The target is a PEGA domain-containing protein from Xanthocytophaga, or possibly one domain of it: MATPITISAFSDSGWVKVYINGDKVLHGSGTATIELDNGIHFLTYFVQGLPGDNYSVAIVDPPAELWAVKGNLKLNHTTGQHGITI

The starting binder is a nanobody (VHH): QVQLVETGGGLVQAGGSLRLSCVASGGTFIISSVGWFRQAPGKERDFVAGILFIGDRTYYQDSVKGRFTISRDNAKNTVYLQMNSLKPEDTAVYYCKAGVSLRRGGPQSYHVWGRGTLVTVSS

Backbone model:
Amino acid sequence: MATPITISAFSDSGWVKVYINGDKVLHGSGTATIELDNGIHFLTYFVQGLPGDNYSVAIVDPPAELWAVKGNLKLNHTTGQHGITI
Amino acid sequence: QVQLVETGGGLVQAGGSLRLSCVASGGTFIISSVGWFRQAPGKERDFVAGILFIGDRTYYQDSVKGRFTISRDNAKNTVYLQMNSLKPEDTAVYYCKAGVSLRRGGPQSYHVWGRGTLVTVSS
Repeated sequence: MATPITISAFSDSGWVKVYINGDKVLHGSGTATIELDNGIHFLTYFVQGLPGDNYSVAIVDPPAELWAVKGNLKLNHTTGQHGITI
Repeated sequence: QVQLVETGGGLVQAGGSLRLSCVASGGTFIISSVGWFRQAPGKERDFVAGILFIGDRTYYQDSVKGRFTISRDNAKNTVYLQMNSLKPEDTAVYYCKAGVSLRRGGPQSYHVWGRGTLVTVSS
């Protein structure tokens, strides 16, 4: 069984990339929907830009998997990871 | 570790109201989302309402739209579910689920479940 997951990402500079299990699903600000099978998955994000740039990455659907990160860059980049269990 | 505790459950007559609270504690963390779920005896756990803290986007199951309202108070690390016009079919154990990350523990995040609170709506 596969569950559709909708991911939204934004950065002031537009340099944001999002991966699920090593596969790139977003390049730049925008949204993407992918299907995940039952099990454990990892969302990894990378943001580059200027100090002070705002960014966000979120799971916006389904409601069962809601999650977000929001911040501003302290240096030229940041990265993070979120575990998803379907 | 982060713990979620639901409060505010109880017995109420049909047409009545209850306010549930989901309180997070146990260390230094950032909450990004909370969802409310409910499970009636012999049923699967079903989504009820959710809030994504970025933009305060809210989500509701169709059967509760217009009757339930999800909101939050960041100063208290608390999310509320205001339940109005309650019906016997709303009877269930209500659970909150939060998306969390540790402030100083690196760039990782995960979900945490609460223990649940019973809501009984009598006819």

Every structure and outcome described here is computed, not measured. Residues are numbered sequentially along each chain, without an antibody numbering scheme.

The site consists of target strands and a loop running from Pro63 to Leu66. The binder's CDR2 lays Leu52, Ile54 and Tyr59 over a largely nonpolar surface that includes target Val60, Leu66, Trp67 and Ala68, while its framework residues Phe37 and Phe47 meet the loop. Several binder side chains form hydrogen bonds to the target's backbone, and CDR3 pairs backbone to backbone with target Gln81 and Gly83. Each variant is made from the best design so far and compared with it.

## Variant 1: position 108

Changing binder Gln108 to Val leaves predicted binding about the same. This CDR3 residue only grazes target Gln81, whether it is a polar amide or a small branched hydrocarbon, so there seems little to gain or lose. The starting design remains the best so far.

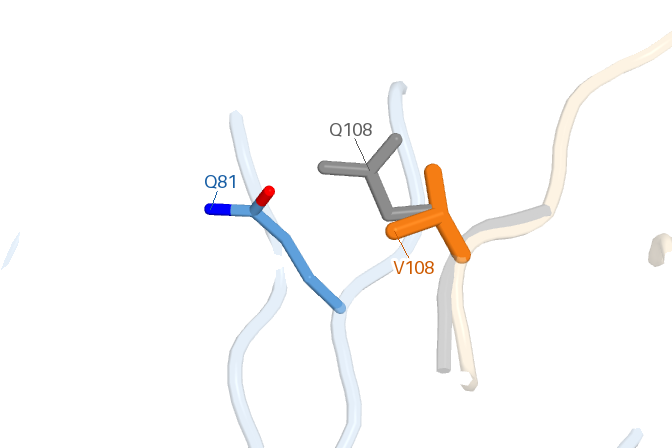
Binder Gln108 to Val beside target Gln81, with the old side chain gray, the new one orange and the target blue. The close-ups each come from a single predicted structure, whose polar contacts are dashed; the text goes by what most predictions agree on, which may be fewer bonds.

## Variant 2: positions 32, 52 and 54

Together, binder Ser32 to Tyr, Leu52 to Phe and Ile54 to Thr are predicted to impair binding. Originally, the serine hydrogen-bonds to the backbone of target Ala68, the leucine rests on target Val60, Leu66 and Trp67, and the isoleucine meets target Ala68 and Lys70. The variant cannot be placed reliably and is dropped. Two added rings may crowd the interface, while threonine offers less nonpolar surface.

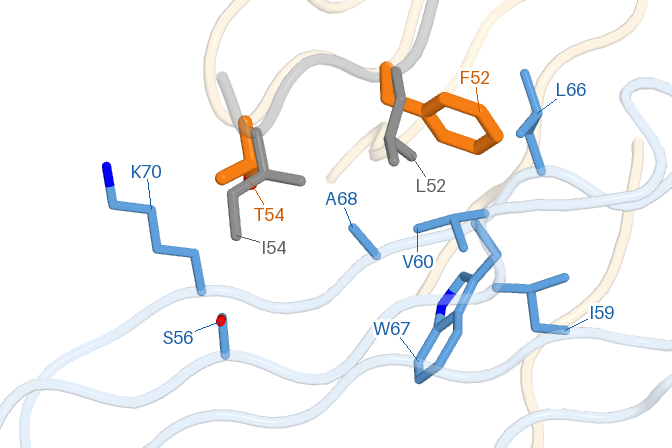
Binder Leu52 to Phe and Ile54 to Thr, overlaid on the earlier pose near target Val60, Leu66, Trp67, Ala68 and Lys70.

## Variant 3: positions 32, 52 and 110

With Ser32 to Thr, Leu52 to Met and Tyr110 to His, the nanobody is less likely to bind, by the model. The first two changes alter close contacts along target Leu66 to Ala68, whereas the tyrosine only brushes target His82. No dependable arrangement emerges to show which change matters, and none is kept.

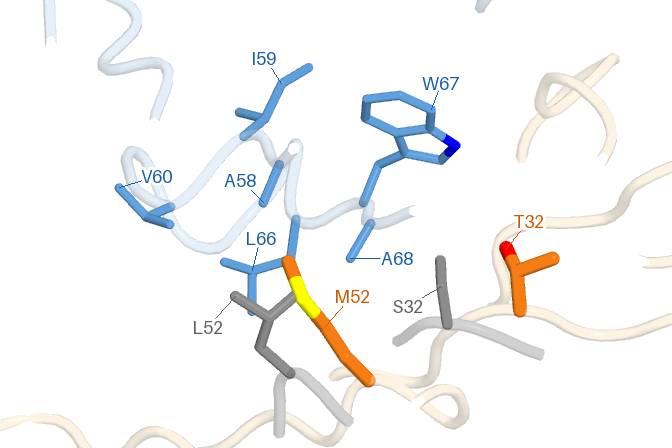
Binder Leu52 to Met and Ser32 to Thr near target Val60, Leu66, Trp67 and Ala68.

## Variant 4: position 33

Binder Ser33 to Asn, in CDR1, is predicted to impair binding and is discarded. Serine sits against target Leu66 and hydrogen-bonds to its backbone. Asparagine can also form hydrogen bonds, but its longer side chain may not fit so close to the target. This is an inference, since the variant's placement is uncertain.

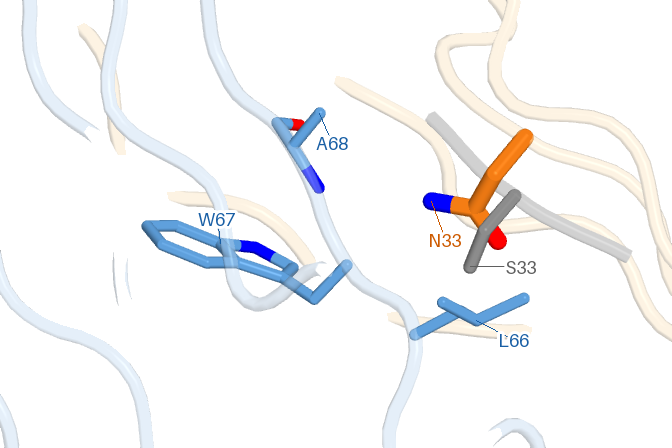
Binder Ser33 to Asn beside target Leu66, Trp67 and Ala68.

## Variant 5: positions 58, 101 and 107

Together, binder Thr58 to Leu, Ser101 to Thr and Pro107 to Ser are predicted to improve binding. Position 58 has no consistent target contact before or after, and Thr101 gains only a light touch on target Trp67 and Ala68. Ser107 keeps the backbone hydrogen bond with target Gln81 but loses proline's contact with target Gly80. These contacts do not explain the gain. All three changes enter the best design so far.

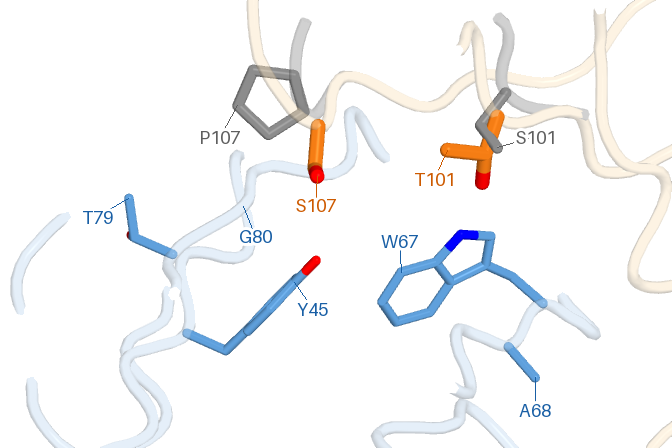
Binder Pro107 to Ser and Ser101 to Thr near target Trp67, Ala68, Thr79 and Gly80.

## Variant 6: positions 32, 54 and 111

Changing Ser32 to Met, Ile54 to Trp and His111 to Gln makes the nanobody far less likely to bind, by the model. The serine and histidine hydrogen-bond to the target backbone at Ala68 and Leu66, respectively. Methionine cannot replace a hydroxyl, and tryptophan may be too bulky for isoleucine's place over target Ala68 and Lys70. The variant has no trustworthy pose to test these ideas against, and it is dropped.

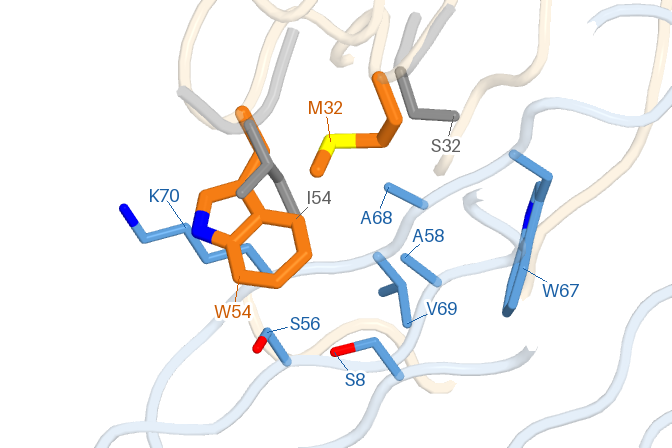
Binder Ile54 to Trp and Ser32 to Met near target Ser56, Trp67, Ala68 and Lys70.

## Variant 7: position 110

Binder Tyr110 to Trp makes little difference to predicted binding. Either aromatic ring only skims target His82, so the larger one apparently finds no useful extra surface. Tyrosine stays.

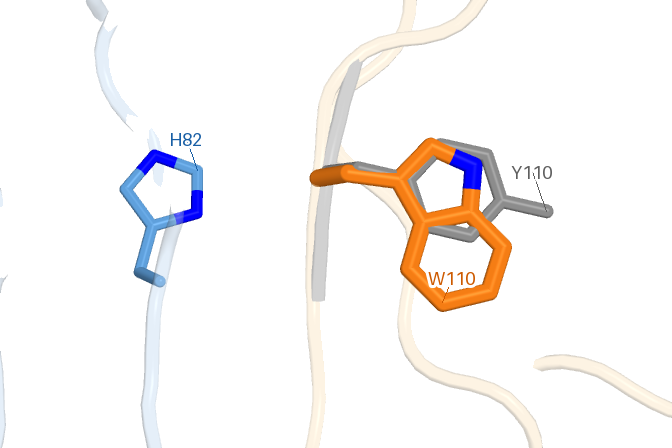
Binder Tyr110 to Trp beside target His82.

## Variant 8: position 54

With Ile54 to Leu, the nanobody is more likely to bind, by the model. Leucine keeps the contacts with target Ala68 and Lys70 and also reaches target Ser56. The two side chains have the same size, but leucine branches one carbon farther from the backbone, which probably suits the shape of this surface better. Leu54 is carried forward.

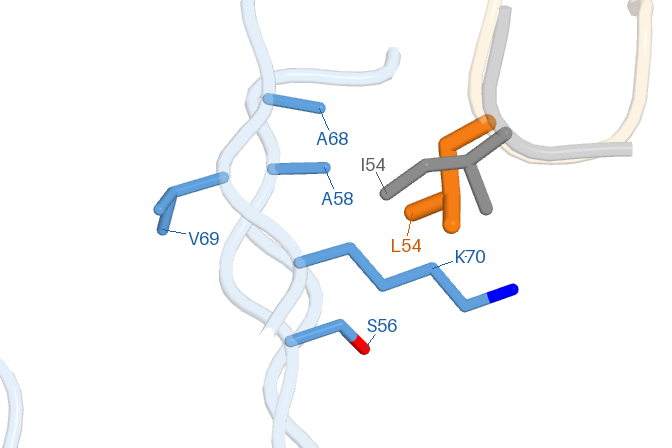
Binder Ile54 to Leu near target Ser56, Ala68 and Lys70.

## Variant 9: positions 52, 107 and 110

Binder Leu52 to Ile, Ser107 to Asn and Tyr110 to Gln are predicted to impair binding greatly, and are not kept. Binder Ser107 bonds to target Gln81 through its backbone, and Tyr110 lies at the fringe, by target His82 and Gly83. That casts suspicion on the altered branching at position 52, over target Val60, Leu66 and Trp67. However, this change is not isolated, and the new contacts are uncertain.

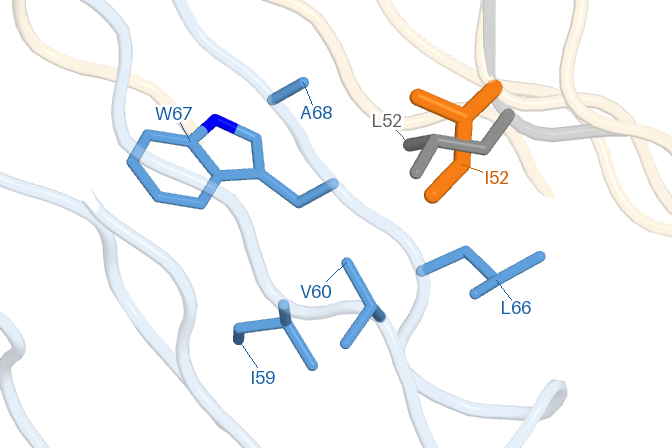
Binder Leu52 to Ile near target Val60, Leu66 and Trp67.

## Variant 10: positions 33, 52 and 59

A nanobody carrying Ser33 to Arg, Leu52 to Ile and Tyr59 to Phe is far less likely to bind, by the model. It adopts a different pose, giving up the serine's and tyrosine's hydrogen bonds to the target backbone at Leu66 and Val60. Binder Arg33 now bonds to target Asn21 and the backbone of target Ile40, and all three new side chains lean on target Phe42. These new contacts may simply reflect a binder that no longer fits its original site. The variant is set aside.

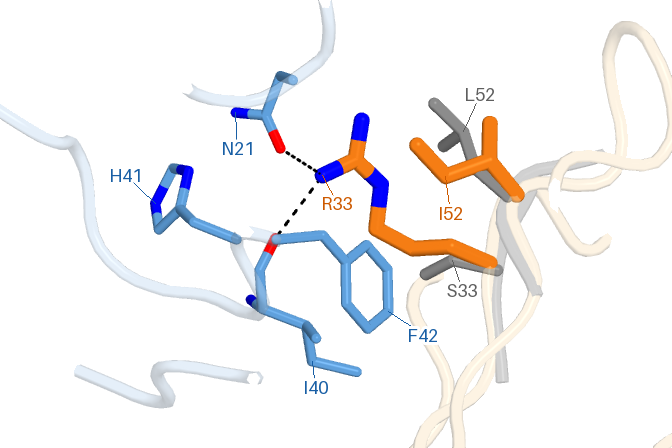
Binder Ser33 to Arg and Leu52 to Ile near target Asn21, Ile40 and Phe42, with the old binder overlaid on the new pose.

## Variant 11: positions 32, 52 and 59

Combining binder Ser32 to Gly, Leu52 to Phe and Tyr59 to Leu is predicted to impair binding severely. The changes remove the hydroxyls that bond to the target backbone at Ala68 and Val60, and put a rigid ring where leucine meets target Leu66 and its neighbors. Any of these could contribute, as the model finds no convincing placement. None is retained.

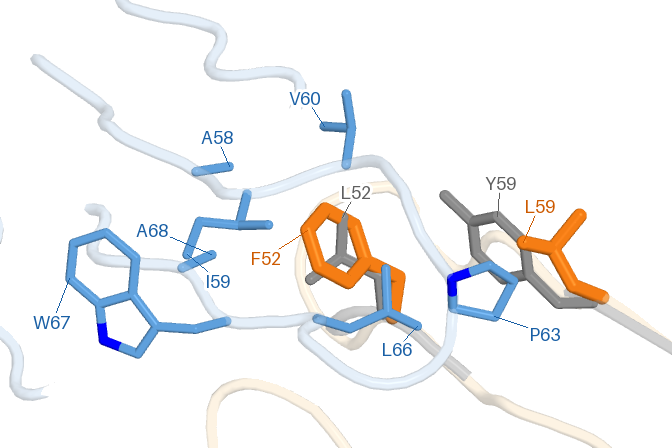
Binder Leu52 to Phe and Tyr59 to Leu, overlaid on the earlier pose near target Val60, Pro63, Leu66 and Trp67.

## Variant 12: position 33

Ser33 to Ala leaves the nanobody less likely to bind, by the model. Alanine still touches target Leu66 but has no hydroxyl to bond to its backbone. Farther away, the side chain of binder Ser109 loses a hydrogen bond to the backbone of target Gln81. The missing hydroxyl plausibly accounts for the cost in this design, and serine stays.

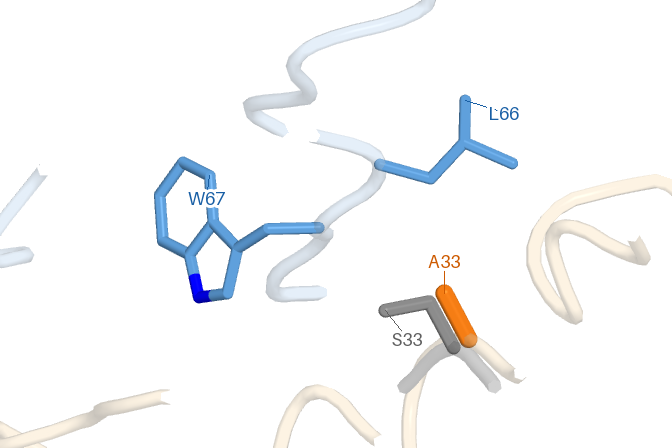
Binder Ser33 to Ala beside target Leu66 and Trp67.

## Variant 13: positions 54, 97 and 99

Binder Leu54 to Pro, Lys97 to Arg and Gly99 to Leu are together predicted to impair binding sharply. The lysine forms a salt bridge with target Glu65 and bonds to the backbone of target Ala64; arginine keeps the charge but changes the geometry. Proline may lose leucine's reach toward target Ser56 and Lys70, and Leu99 adds bulk near target Leu66. Without a reliable pose these remain possibilities, and the variant is dropped.

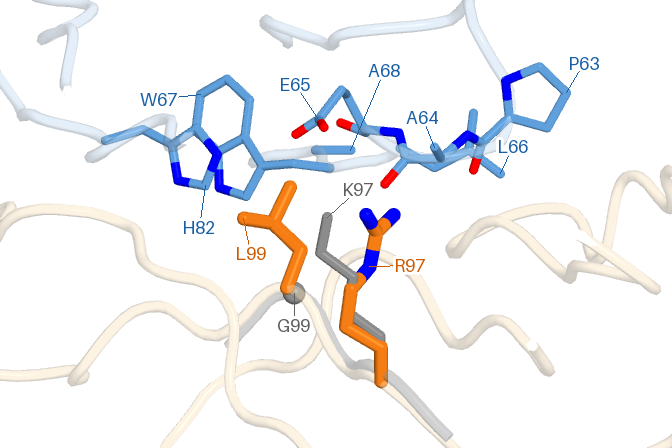
Binder Lys97 to Arg and Gly99 to Leu, overlaid on the earlier pose near target Ala64, Glu65, Leu66 and Trp67.

## Variant 14: position 99

Binder Gly99 to Pro is predicted to improve binding. Glycine scarcely reaches target Leu66, whereas the proline ring rests against target Trp67. Proline often pairs well with aromatic rings, and it may also stiffen CDR3. Elsewhere, binder Gln108 gains a hydrogen bond to target Gln81. Binder Ser109 loses its close packing with target Trp67 and His82 and its side-chain bond to the backbone of target Gln81. Pro99 joins the best design so far.

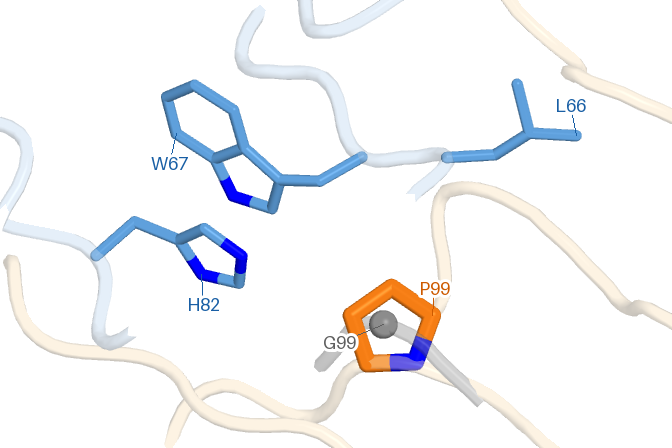
Binder Gly99 to Pro near target Leu66, Trp67 and His82.

## Variant 15: positions 33, 105 and 106

With Ser33 to Ala, Gly105 to Asn and Gly106 to Pro, the nanobody is about as likely to bind as before, by the model. Alanine again touches target Leu66 without the hydrogen bond, and neither CDR3 position makes lasting contact before or after. Since alanine alone carries a cost in variant 12, either Pro99 or the accompanying changes may offset it, though the contacts do not show how. The changes are not adopted.

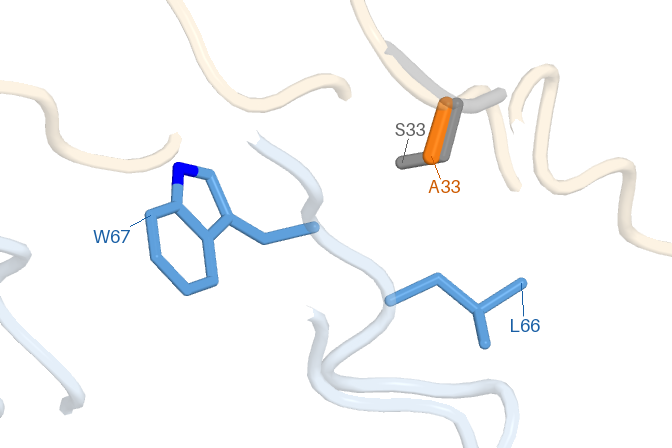
Binder Ser33 to Ala next to target Leu66 and Trp67.

## Variant 16: positions 32, 50 and 109

Changing binder Ser32 to Ala, Gly50 to Asp and Ser109 to Asn is predicted to impair binding greatly. Binder Ser109 hydrogen-bonds to target Trp67 and His82 while its backbone pairs with target Gln81 and Gly83, an arrangement that a longer side chain could disturb. Aspartate brings a charge near nonpolar target Leu66, and alanine lacks the hydroxyl that bonds to target Ala68. The pose is too uncertain to separate these effects, and the variant is discarded.

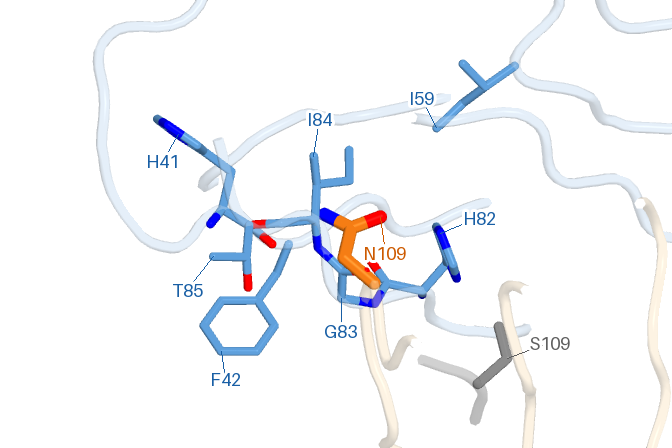
Binder Ser109 to Asn, overlaid on the earlier pose near target His82, Gly83 and Ile84.

## Variant 17: position 108

Binder Gln108 to Ile leaves predicted binding essentially unchanged. Glutamine now hydrogen-bonds to target Gln81, which isoleucine only brushes. That bond therefore seems to be worth little, as is common when water can serve as an alternative partner. Glutamine stays.

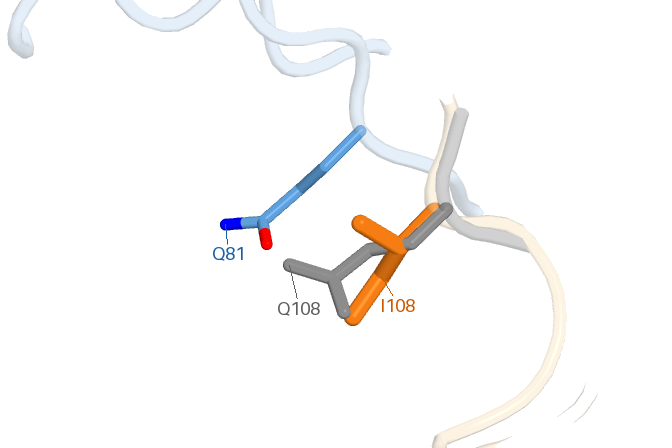
Binder Gln108 to Ile beside target Gln81.

## Variant 18: position 52

Leu52 to Asn makes the nanobody far less likely to bind, by the model, and no credible pose remains. Asparagine resembles leucine in shape, but its polar amide would face the largely nonpolar side chains of target Val60, Leu66 and Trp67. Because this change comes alone, it is the clearest sign that the patch favors a hydrophobic partner. Leucine is kept.

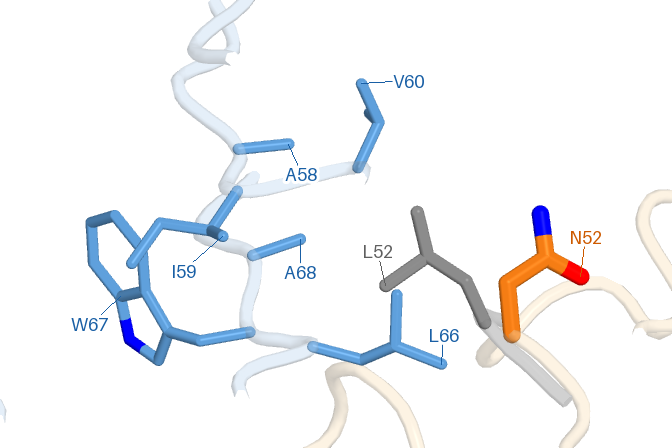
Binder Leu52 to Asn, overlaid on the earlier pose near target Val60, Leu66 and Trp67.

## What the predictions favor

The best design overall is variant 14: QVQLVETGGGLVQAGGSLRLSCVASGGTFIISSVGWFRQAPGKERDFVAGILFLGDRLYYQDSVKGRFTISRDNAKNTVYLQMNSLKPEDTAVYYCKAPVTLRRGGSQSYHVWGRGTLVTVSS

It carries Ile54 to Leu, Thr58 to Leu, Gly99 to Pro, Ser101 to Thr and Pro107 to Ser. By the model, it is far more likely to bind than the starting design, although confidence in its interface is moderate.

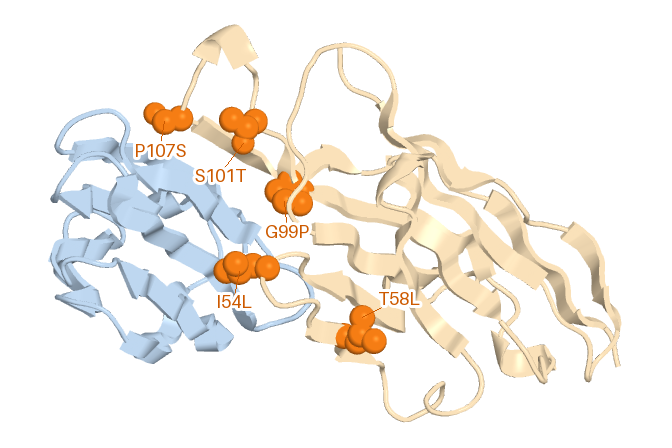
The whole final complex, with the target pale blue, the binder pale orange and the side chains that differ from the start as orange spheres.

Over the target's nonpolar surface, the predictions favor hydrophobic side chains of modest size: binder Leu52 against target Val60, Leu66 and Trp67, binder Leu54 across target Ser56, Ala68 and Lys70, and binder Pro99 against target Trp67. Binder Phe37 and Phe47 also cover the target loop, but are never varied.

Around that core, the favored design hydrogen-bonds to the target backbone through binder Ser32, Ser33, Tyr59 and His111, and pairs binder Lys97 with target Glu65. Binder Ser107 and Ser109 hold CDR3 along the target strand at Gln81 to Gly83. Of these binder positions, only 33 is changed alone, so support for the others is less direct. Likewise, binder Leu58, Thr101 and Ser107 are favored only as a group.

Binder position 108 tolerates Val or Ile, and position 110 tolerates Trp, without predicted gain. The predictions argue against a polar residue at binder position 52, where every variant that replaces leucine fares worse, and against anything larger than serine at position 33. They also disfavor changing several of the close contacts at once.